# Reading a nanobody interface on a DUF922 protein

An asparagine in a loop of the target, a DUF922 domain-containing protein from Acidobacteriota, draws a cluster of hydrogen bonds from the starting nanobody. Binding effects here are predictions from evaluating modelled complexes, so neither structures nor outcomes are measured.

Target sequence: MRPNHRLPQNSPLKFVFPKITLAKQFARTRIDFSHFLKRRIFQMAITIRATPSTLTWANFTVTANQILDPADGTLVDAYTSFNYNLPNLPPRKVSGRLYFPDPWNISITPKAQVWTSVTQTAALLSHEQWHYDVGIVTGRALVRRLASASGATMGEMLSILNEAVTLHFHTRAGILQKRYDKDTRHGTNAYYQKIWKDRMTQCLANPKADQIGGFWL

Starting nanobody: QVQLVESGGGLAQAGGSLRLSCAASGRTLSTYNMAWFRQPPGKEREFVAAGFSRFDYSYYADSVKGRFTISRDNAKNTVYLQMNSLKPEDTAVYYCAAAGVLSLEFPGNYDYWGQGTQVTVSS

This is the structural model for those sequences.
């Protein structure tokens, strides 16, 4: 049995986030061109740092039994997702407005398990790497969103951050994780494994990517 | 290592008040972001409130905003949740949590958890 499916690790929640509708919040954060220009000048200091960028089997906790994939109830040989850490720094205040910290190094780290009875092959590791890479590519989209955002109050900044983290690291990452495992049949469909691997390779090579395979990041 | 112990739960009438306490040991709370979560019967754990070590601000779930107040007393190494205007929907096990990173509403980003204290609000 091959491990195919990932749960977005930082979202135990399936329910509607009461503070946003996607269309409403998306429109608000995109309209301010004067702040967009200022944020582009300073954008370079909000970053995604994956540690590591490439998985090895040393990153995996070995389990005595197969792992239950909570997304579909499937028992899998290996399970990989990501953790994210937002450094505990206050917003910056510039001309009466608040902006996210600069520098701000948001880290992505693996959350990975492998069943003790599984042979730890390069092919299986490559399948698991894709699930981890979701954190990197959705994190880059998150960073671009935060870089163009500002607010008048601390409460507004925290709401913007919570909405952005929910959208990118939980909702969109979860959709990608489920679609990948559906198409690859939990890693047993070599044809779709190659398609999604090639798409992720292209996406990782473009730090400004906002889609992968027709899905939003 | 931080240990968190909640207390102050119990039975309340609708419209009443309770104050939960979360006493910490092992390390001081002054550098930690603190949160309260709750788990209603038969439901998943949900966010209630957060207080931050680096900002003078408190953040609340919409369902409790205006009724609940998170606060801390660094001298007693304790975080509080004052719960006013209680509703039967507030019935849950309440958990205190701590993190050194900015964790907001996301329980997976809290490193330390208390055992929980039961709050029951009768109609």
């Amino acid at each position: 049995m091959r491990p195919n499916h990932r749960l977005p690790q930082n979202s135990p929640l399936k329910f509607v986030f009461p503070k946003i509708t996607l269309a409403k919040q998306f429109a608000r954060t995109r309209i301010d061109f004067s702040h967009f220009l200022k944020r582009r000048i300073f954008q370079m200091a909000i970053t995604i740092r994956a540690t590591p960028s490439t998985l090895t089997w040393a990153n995996f906790t070995v389990t005595a039994n197969q792992i239950l994939d909570p997304a579909d109830g499937t028992l899998v040989d290996a399970y990989t997702s990501f953790n994210y850490n937002l450094p505990n720094l206050p917003p910056r205040k510039v001309s009466g407005r608040l902006y996210f910290p600069d520098p701000w190094n948001i880290s992505i780290t693996p959350k990975a398990q492998v069943w003790t009875s599984v042979t730890q092959t390069a092919a299986l590791l490559s399948h698991e790497q894709w699930h981890y890479d979701v954190g990197i590519v959705t994190g880059r989209a998150l960073v671009r969103r935060l870089a163009s955002a500002s607010g008048a109050t601390m409460g507004e900044m925290l709401s913007i951050l919570n909405e952005a983290v929910t959208l990118h690291f939980h909702t969109r990452a979860g959709i990608l994780q489920k679609r990948y495992d559906k198409d690859t049949r939990h890693g047993t469909n070599a044809y779709y494994q190659k398609i999604w691997k090639d798409r992720m390779t292209q996406c990782l090579a473009n730090p400004k990517a906002d889609q992968i395979g027709g899905f939003w990041l | 290592q931080v240990q968190l112990v909640e207390s102050g739960g119990g039975l309340a009438q609708a419209g009443g008040s309770l104050r939960l306490s979360c006493a910490a040991s092992g390390r001081t709370l002054s550098t930690y972001n603190m949160a309260w979560f709750r788990q209603p019967p038969g439901k998943e754990r949900e966010f209630v409130a957060a207080g931050f070590s680096r900002f003078d601000y408190s953040y609340y779930a919409d369902s409790v905003k205006g009724r609940f107040t998170i606060s801390r007393d660094n001298a007693k190494n304790t975080v509080y949740l004052q719960m006013n205007s209680l509703k039967p929907e507030d019935t849950a096990v309440y958990y205190c949590a701590a993190a050194g990173v900015l964790s907001l509403e996301f329980p997976g980003n809290y490193d330390y958890w208390g055992q929980g204290t039961q709050v029951t609000v009768s109609s």

Numbering is sequential along each chain, with no antibody scheme. The asparagine is the target's N88, held by the binder's CDR1 and CDR2 loops. CDR2 also covers the target's P90, P91 and helical M154 and L158, while CDR3 reaches from Y84 to H170. Each mutant is compared with the template, the best design so far.

## 1. R54->Y

Can tyrosine replace this CDR2 arginine? The mutant shows a predicted loss. R54 rests against the target's N88 and hydrogen-bonds to its backbone, whereas tyrosine only rests there. The binder shifts, and its S53 loses a bond to N88. New backbone bonds from its G100 and L102 to N88 apparently cannot compensate.

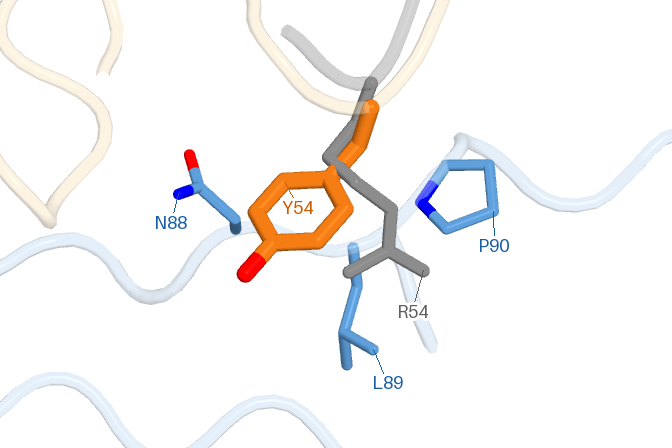
R54->Y beside the target's N88, L89 and P90, with the old side chain gray, the new one orange and target residues blue. The close-ups each come from a single predicted structure, whose polar contacts are dashed; the text counts only contacts that most of the models share.

## 2. F55->L + G100->M

What follows from leucine in CDR2 and methionine in CDR3? Together they bring a predicted loss. F55 spans the target's P90, P91, M154 and L158, but leucine keeps only M154. Methionine, like glycine, just grazes the target's N88, and the binder's L102 leaves W104. Reduced nonpolar coverage is a plausible cause, though the two changes cannot be separated.

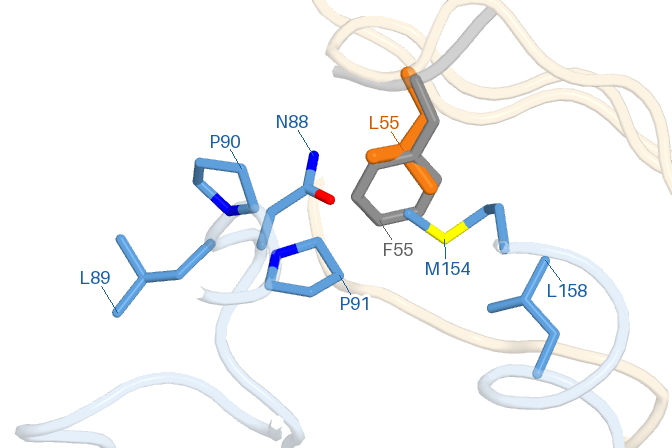
F55->L near the target's P90, P91, M154 and L158.

## 3. Y57->M

Could methionine stand in for this CDR2 tyrosine? The predicted loss is large. Y57 lies over the target's M154, G155 and L158, where glycine leaves room for a flat ring against the helix. A flexible chain may fit less well, but the mutant has no reliable modelled placement to confirm that.

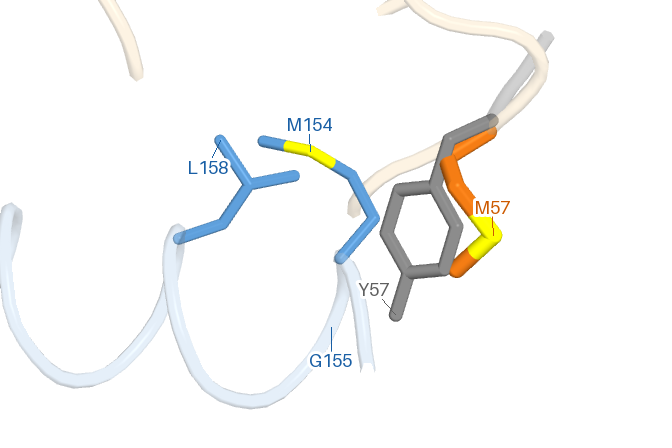
Y57->M at the target's M154, G155 and L158.

## 4. S53->G

How does CDR2 respond to glycine here? With a large predicted loss. The serine's hydrogen bond to the target's N88 disappears, as does the one from the binder's N33. The binder moves, picking up contacts with the target's S159, N88 and V165. Removing the hydroxyl and loosening the loop probably unsettle the polar cluster.

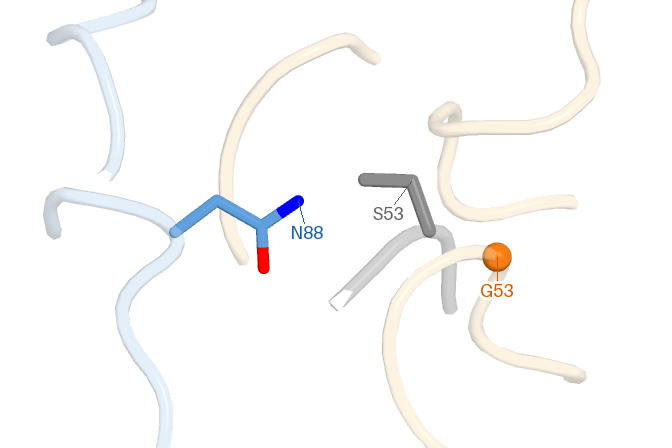
S53->G next to the target's N88.

## 5. P107->S

What does serine do in place of the CDR3 proline? It produces a large predicted loss and leaves the binding geometry uncertain. P107 has no consistent contact with the target, so contacts do not explain this. Proline restricts the backbone and may hold the neighboring binder residues in shape.

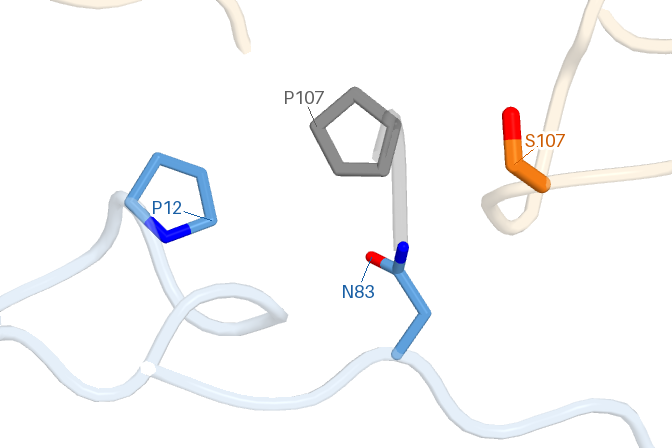
P107->S laid onto the template's pose, with the target's P12 and N83.

## 6. L104->T

Will threonine serve at this CDR3 position? A large loss is predicted. L104 nestles against the target's L161 and N162. Threonine only brushes these and Y84, L86 and V165, and the binder shifts. The shorter, more polar side chain seems unable to fill this largely hydrophobic space.

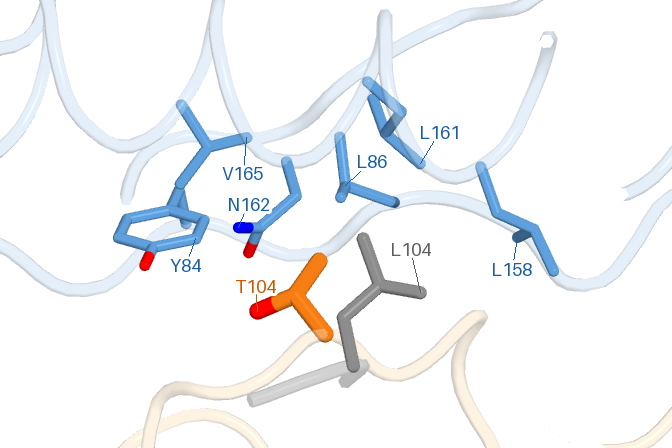
L104->T among the target's Y84, L86, L161, N162 and V165.

## 7. R54->E + N109->S

How do glutamate in CDR2 and serine in CDR3 fare? The pair gives a predicted loss. Glutamate still meets the target's N88 but, lacking arginine's donor groups, drops the backbone bond. N109 leans on and hydrogen-bonds to the target's Y84, which serine scarcely reaches. The binder shifts, and either change could be responsible.

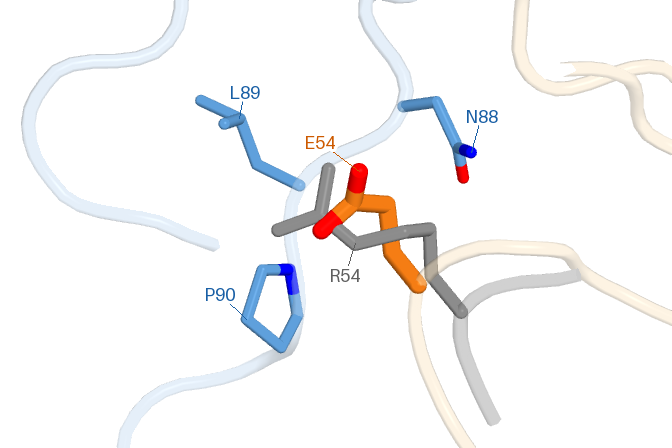
R54->E beside the target's N88, L89 and P90.

## 8. L102->F + L104->F

What if both CDR3 leucines become phenylalanine? The result is a large predicted loss, without a dependable docked arrangement. In the template, L102 pairs backbone to backbone with the target's L86 and nestles against L86, W104 and L161, while L104 meets L161 and N162. Rigid rings may crowd this space, though neither change is tested alone.

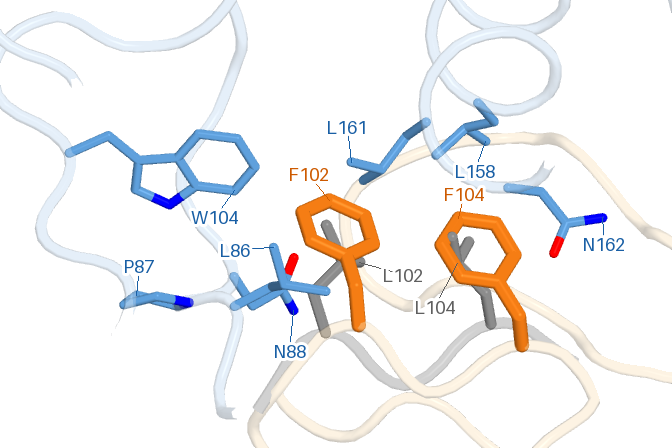
L102->F + L104->F around the target's L86, W104, L161 and N162.

## 9. L104->Y + N109->D

Do tyrosine and aspartate suit CDR3? This mutant suffers a large predicted loss and cannot be placed with confidence. Tyrosine adds bulk where leucine meets the target's L161 and N162. Aspartate replaces the amide bonded to the target's Y84 with a charged group that cannot donate a hydrogen bond. Either could be costly.

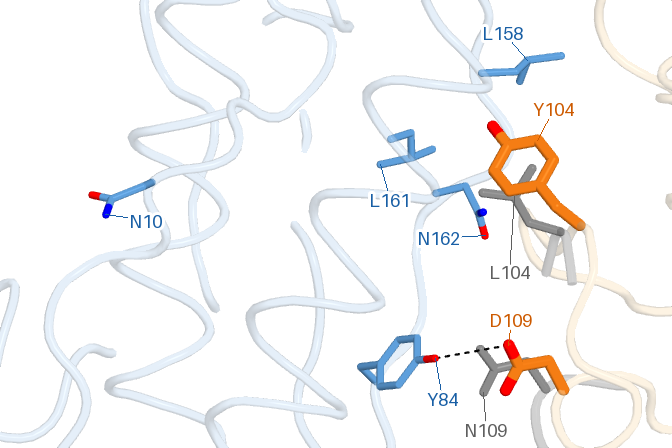
L104->Y + N109->D near the target's Y84, L161 and N162.

## 10. G100->V + V101->K

What comes of valine and lysine side by side in CDR3? They yield a predicted gain, and this mutant becomes the template. Lysine keeps valine's contact with the target's N85 and adds a hydrogen bond to the backbone of Y84. V100 only skims the target's N88, while the binder's L102 gains contact with N88 and its L104 leaves N162. The new bond may help, as may a stiffer loop without glycine, but the credit belongs to the pair.

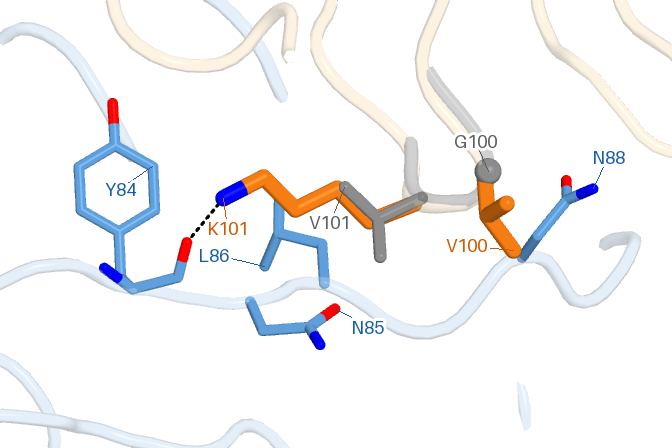
G100->V + V101->K along the target's Y84, N85, L86 and N88.

## 11. R54->A

Is alanine enough at this CDR2 position? It gives a predicted loss. Alanine still touches the target's N88, but loses arginine's bond to that backbone and its contact with P90. Tyrosine and glutamate also miss the bond, which suggests that a long hydrogen-bond donor suits this spot.

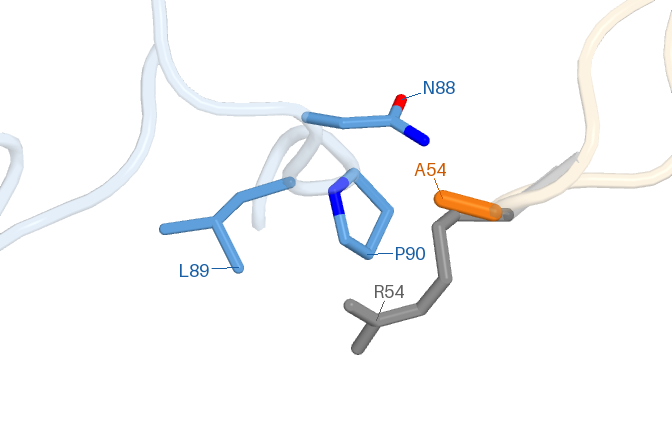
R54->A by the target's N88, L89 and P90.

## 12. F55->W

What does a larger ring do in CDR2? The prediction is essentially unchanged, so the template keeps phenylalanine. Tryptophan retains the target's P90 and L158, leaves M154, and adds P91, M157 and L161. The binder's L104 also gains L86 and V165. However, its S53 and R54 lose their bonds to N88, and its L102 loses contact there. Wider nonpolar coverage appears to offset the weakened polar cluster.

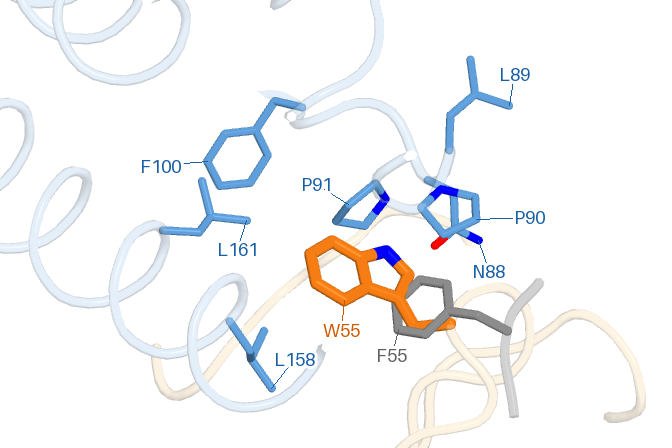
F55->W among the target's P90, P91, L158 and L161.

## 13. F55->H

And histidine at the same position? Here the predicted loss is large. Of the target's P90, M154 and L158, the smaller, polar ring keeps only M154. The same links to N88 disappear as with tryptophan, now with nothing in return. Together with the leucine mutant, this points to a need for a broad hydrophobic ring.

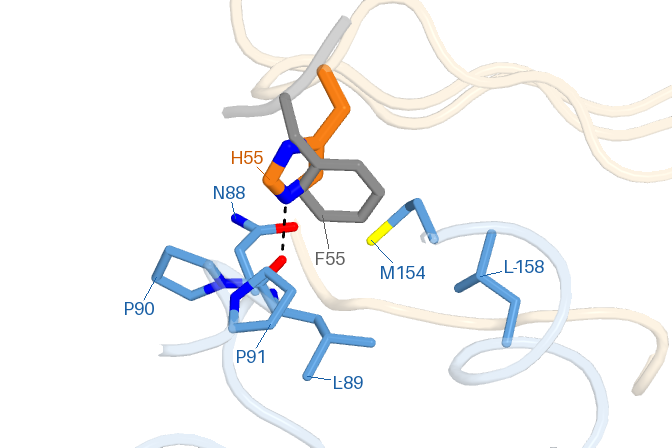
F55->H facing the target's P90, M154 and L158.

## 14. S53->N

Can asparagine take over from the CDR2 serine? The change leads to a predicted loss. The hydrogen bond to the target's N88 survives, but the binder's F55 leaves L158 and its L102 leaves N88. Considering glycine too, the position seems to need a side chain that bonds while staying small enough to leave its neighbors undisturbed.

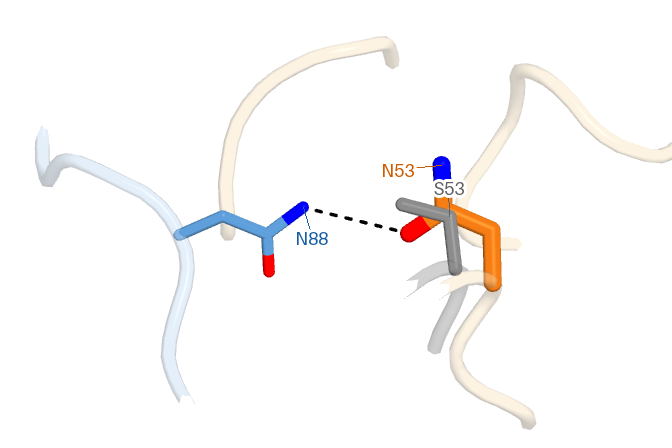
S53->N alongside the target's N88.

## 15. N109->Q

What happens when this CDR3 amide grows by one carbon? A predicted gain follows, and Q109 joins the template. Glutamine still rests against the target's Y84, but its hydrogen bond now goes to that residue's backbone. The binder's L104 also regains N162. Extra reach probably lets the amide bond more comfortably, an option the shorter serine and aspartate lack.

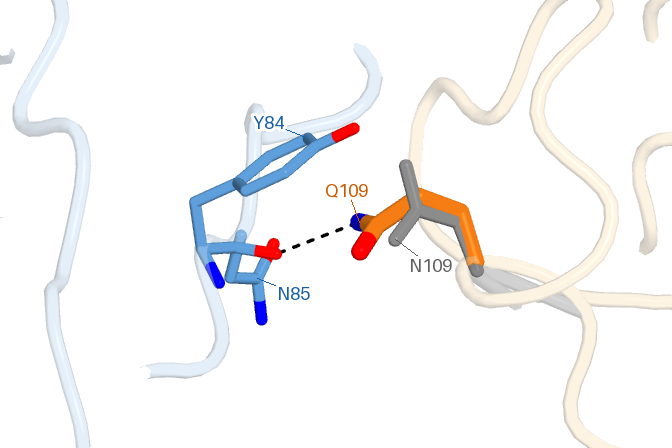
N109->Q at the target's Y84 and N85.

## 16. E105->T

How does threonine compare with this CDR3 glutamate? It earns a predicted gain and is carried forward. Both touch and hydrogen-bond to the target's N162, so the local contacts alone do not explain the difference. Elsewhere, the binder's Y59 now meets and bonds to the target's S159. A compact, neutral side chain may let the binder settle better along the helix.

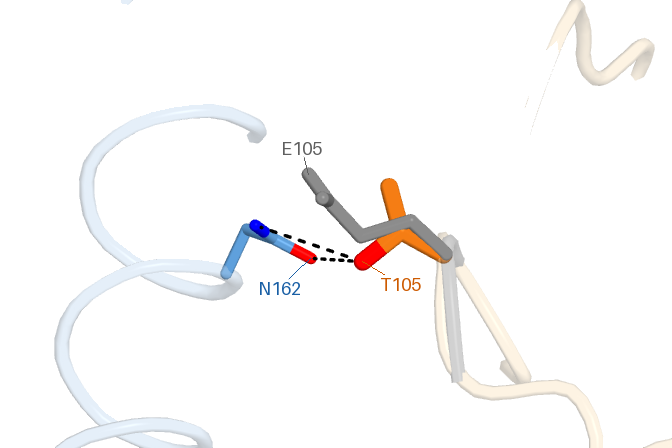
E105->T against the target's N162.

## 17. F52->R

What does arginine do in place of this CDR2 phenylalanine? The mutant shows a large predicted loss, and the template stands. F52 lies against the target's L158, whereas arginine makes only glancing contact with N88, L89 and M154. The binder shifts, and its S53 and R54 let go of N88. A charge probably suits this nonpolar surface poorly and displaces the loop.

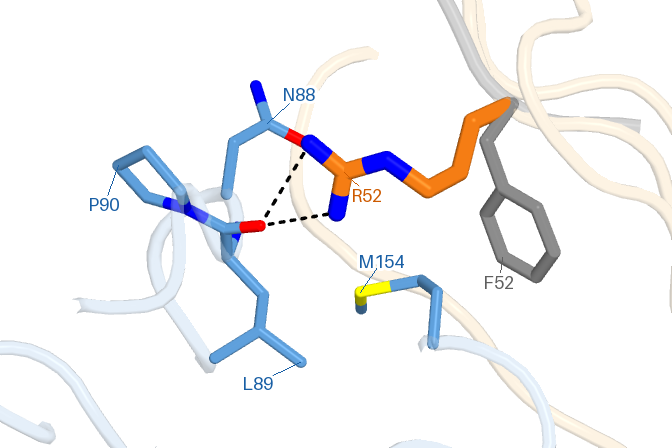
F52->R near the target's N88, L89, P90 and M154, with the old binder laid onto the new pose.

## The resulting design

The best design carries G100->V + V101->K + E105->T + N109->Q, all in CDR3. It shows a large predicted gain over the start, with a confidently modelled interface.

Final nanobody: QVQLVESGGGLAQAGGSLRLSCAASGRTLSTYNMAWFRQPPGKEREFVAAGFSRFDYSYYADSVKGRFTISRDNAKNTVYLQMNSLKPEDTAVYYCAAAVKLSLTFPGQYDYWGQGTQVTVSS

In this model, the backbone of the binder's V100 bonds to the target's N88. Its K101 still touches N85 but no longer shows the bond to Y84, so that bond is an uncertain explanation for the earlier gain.

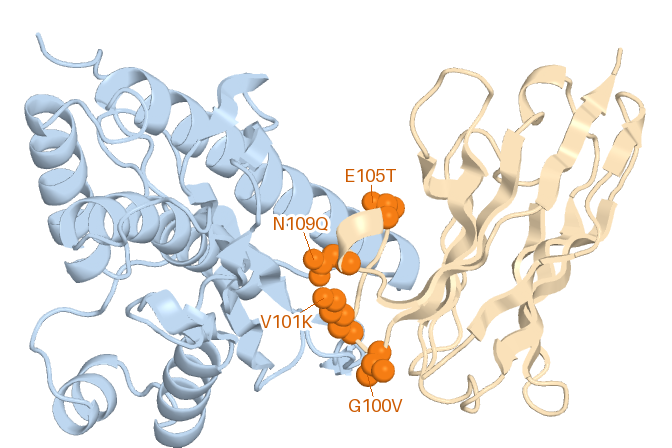
The whole final complex, with the target pale blue, the binder pale orange and side chains that differ from the start as orange spheres.

## What this target wants

Around the target's N88, the predictions favor hydrogen bonds from the binder's N33, a small S53 and a long R54. Over the target's P90 and the helix face from M154 to L158, they favor aromatic rings at binder positions 52, 55 and 57, with tryptophan tolerated at 55.

In CDR3, they favor keeping L102 and L104 against the hydrophobic patch formed by the target's L86, W104 and L161. The binder's F106, never varied, covers the helix from N162 to H170, and its P107 appears to support the loop. The predicted gains come from the V100 and K101 pair, a compact T105 at the target's N162, and a longer amide, Q109, at the backbone of Y84.

The predictions argue against replacing the CDR2 rings with charged, polar or nonaromatic side chains, resizing S53, removing R54 or P107, or shrinking L104. Aromatic replacements for the CDR3 leucines also look unfavorable, though they are seen only in combined changes.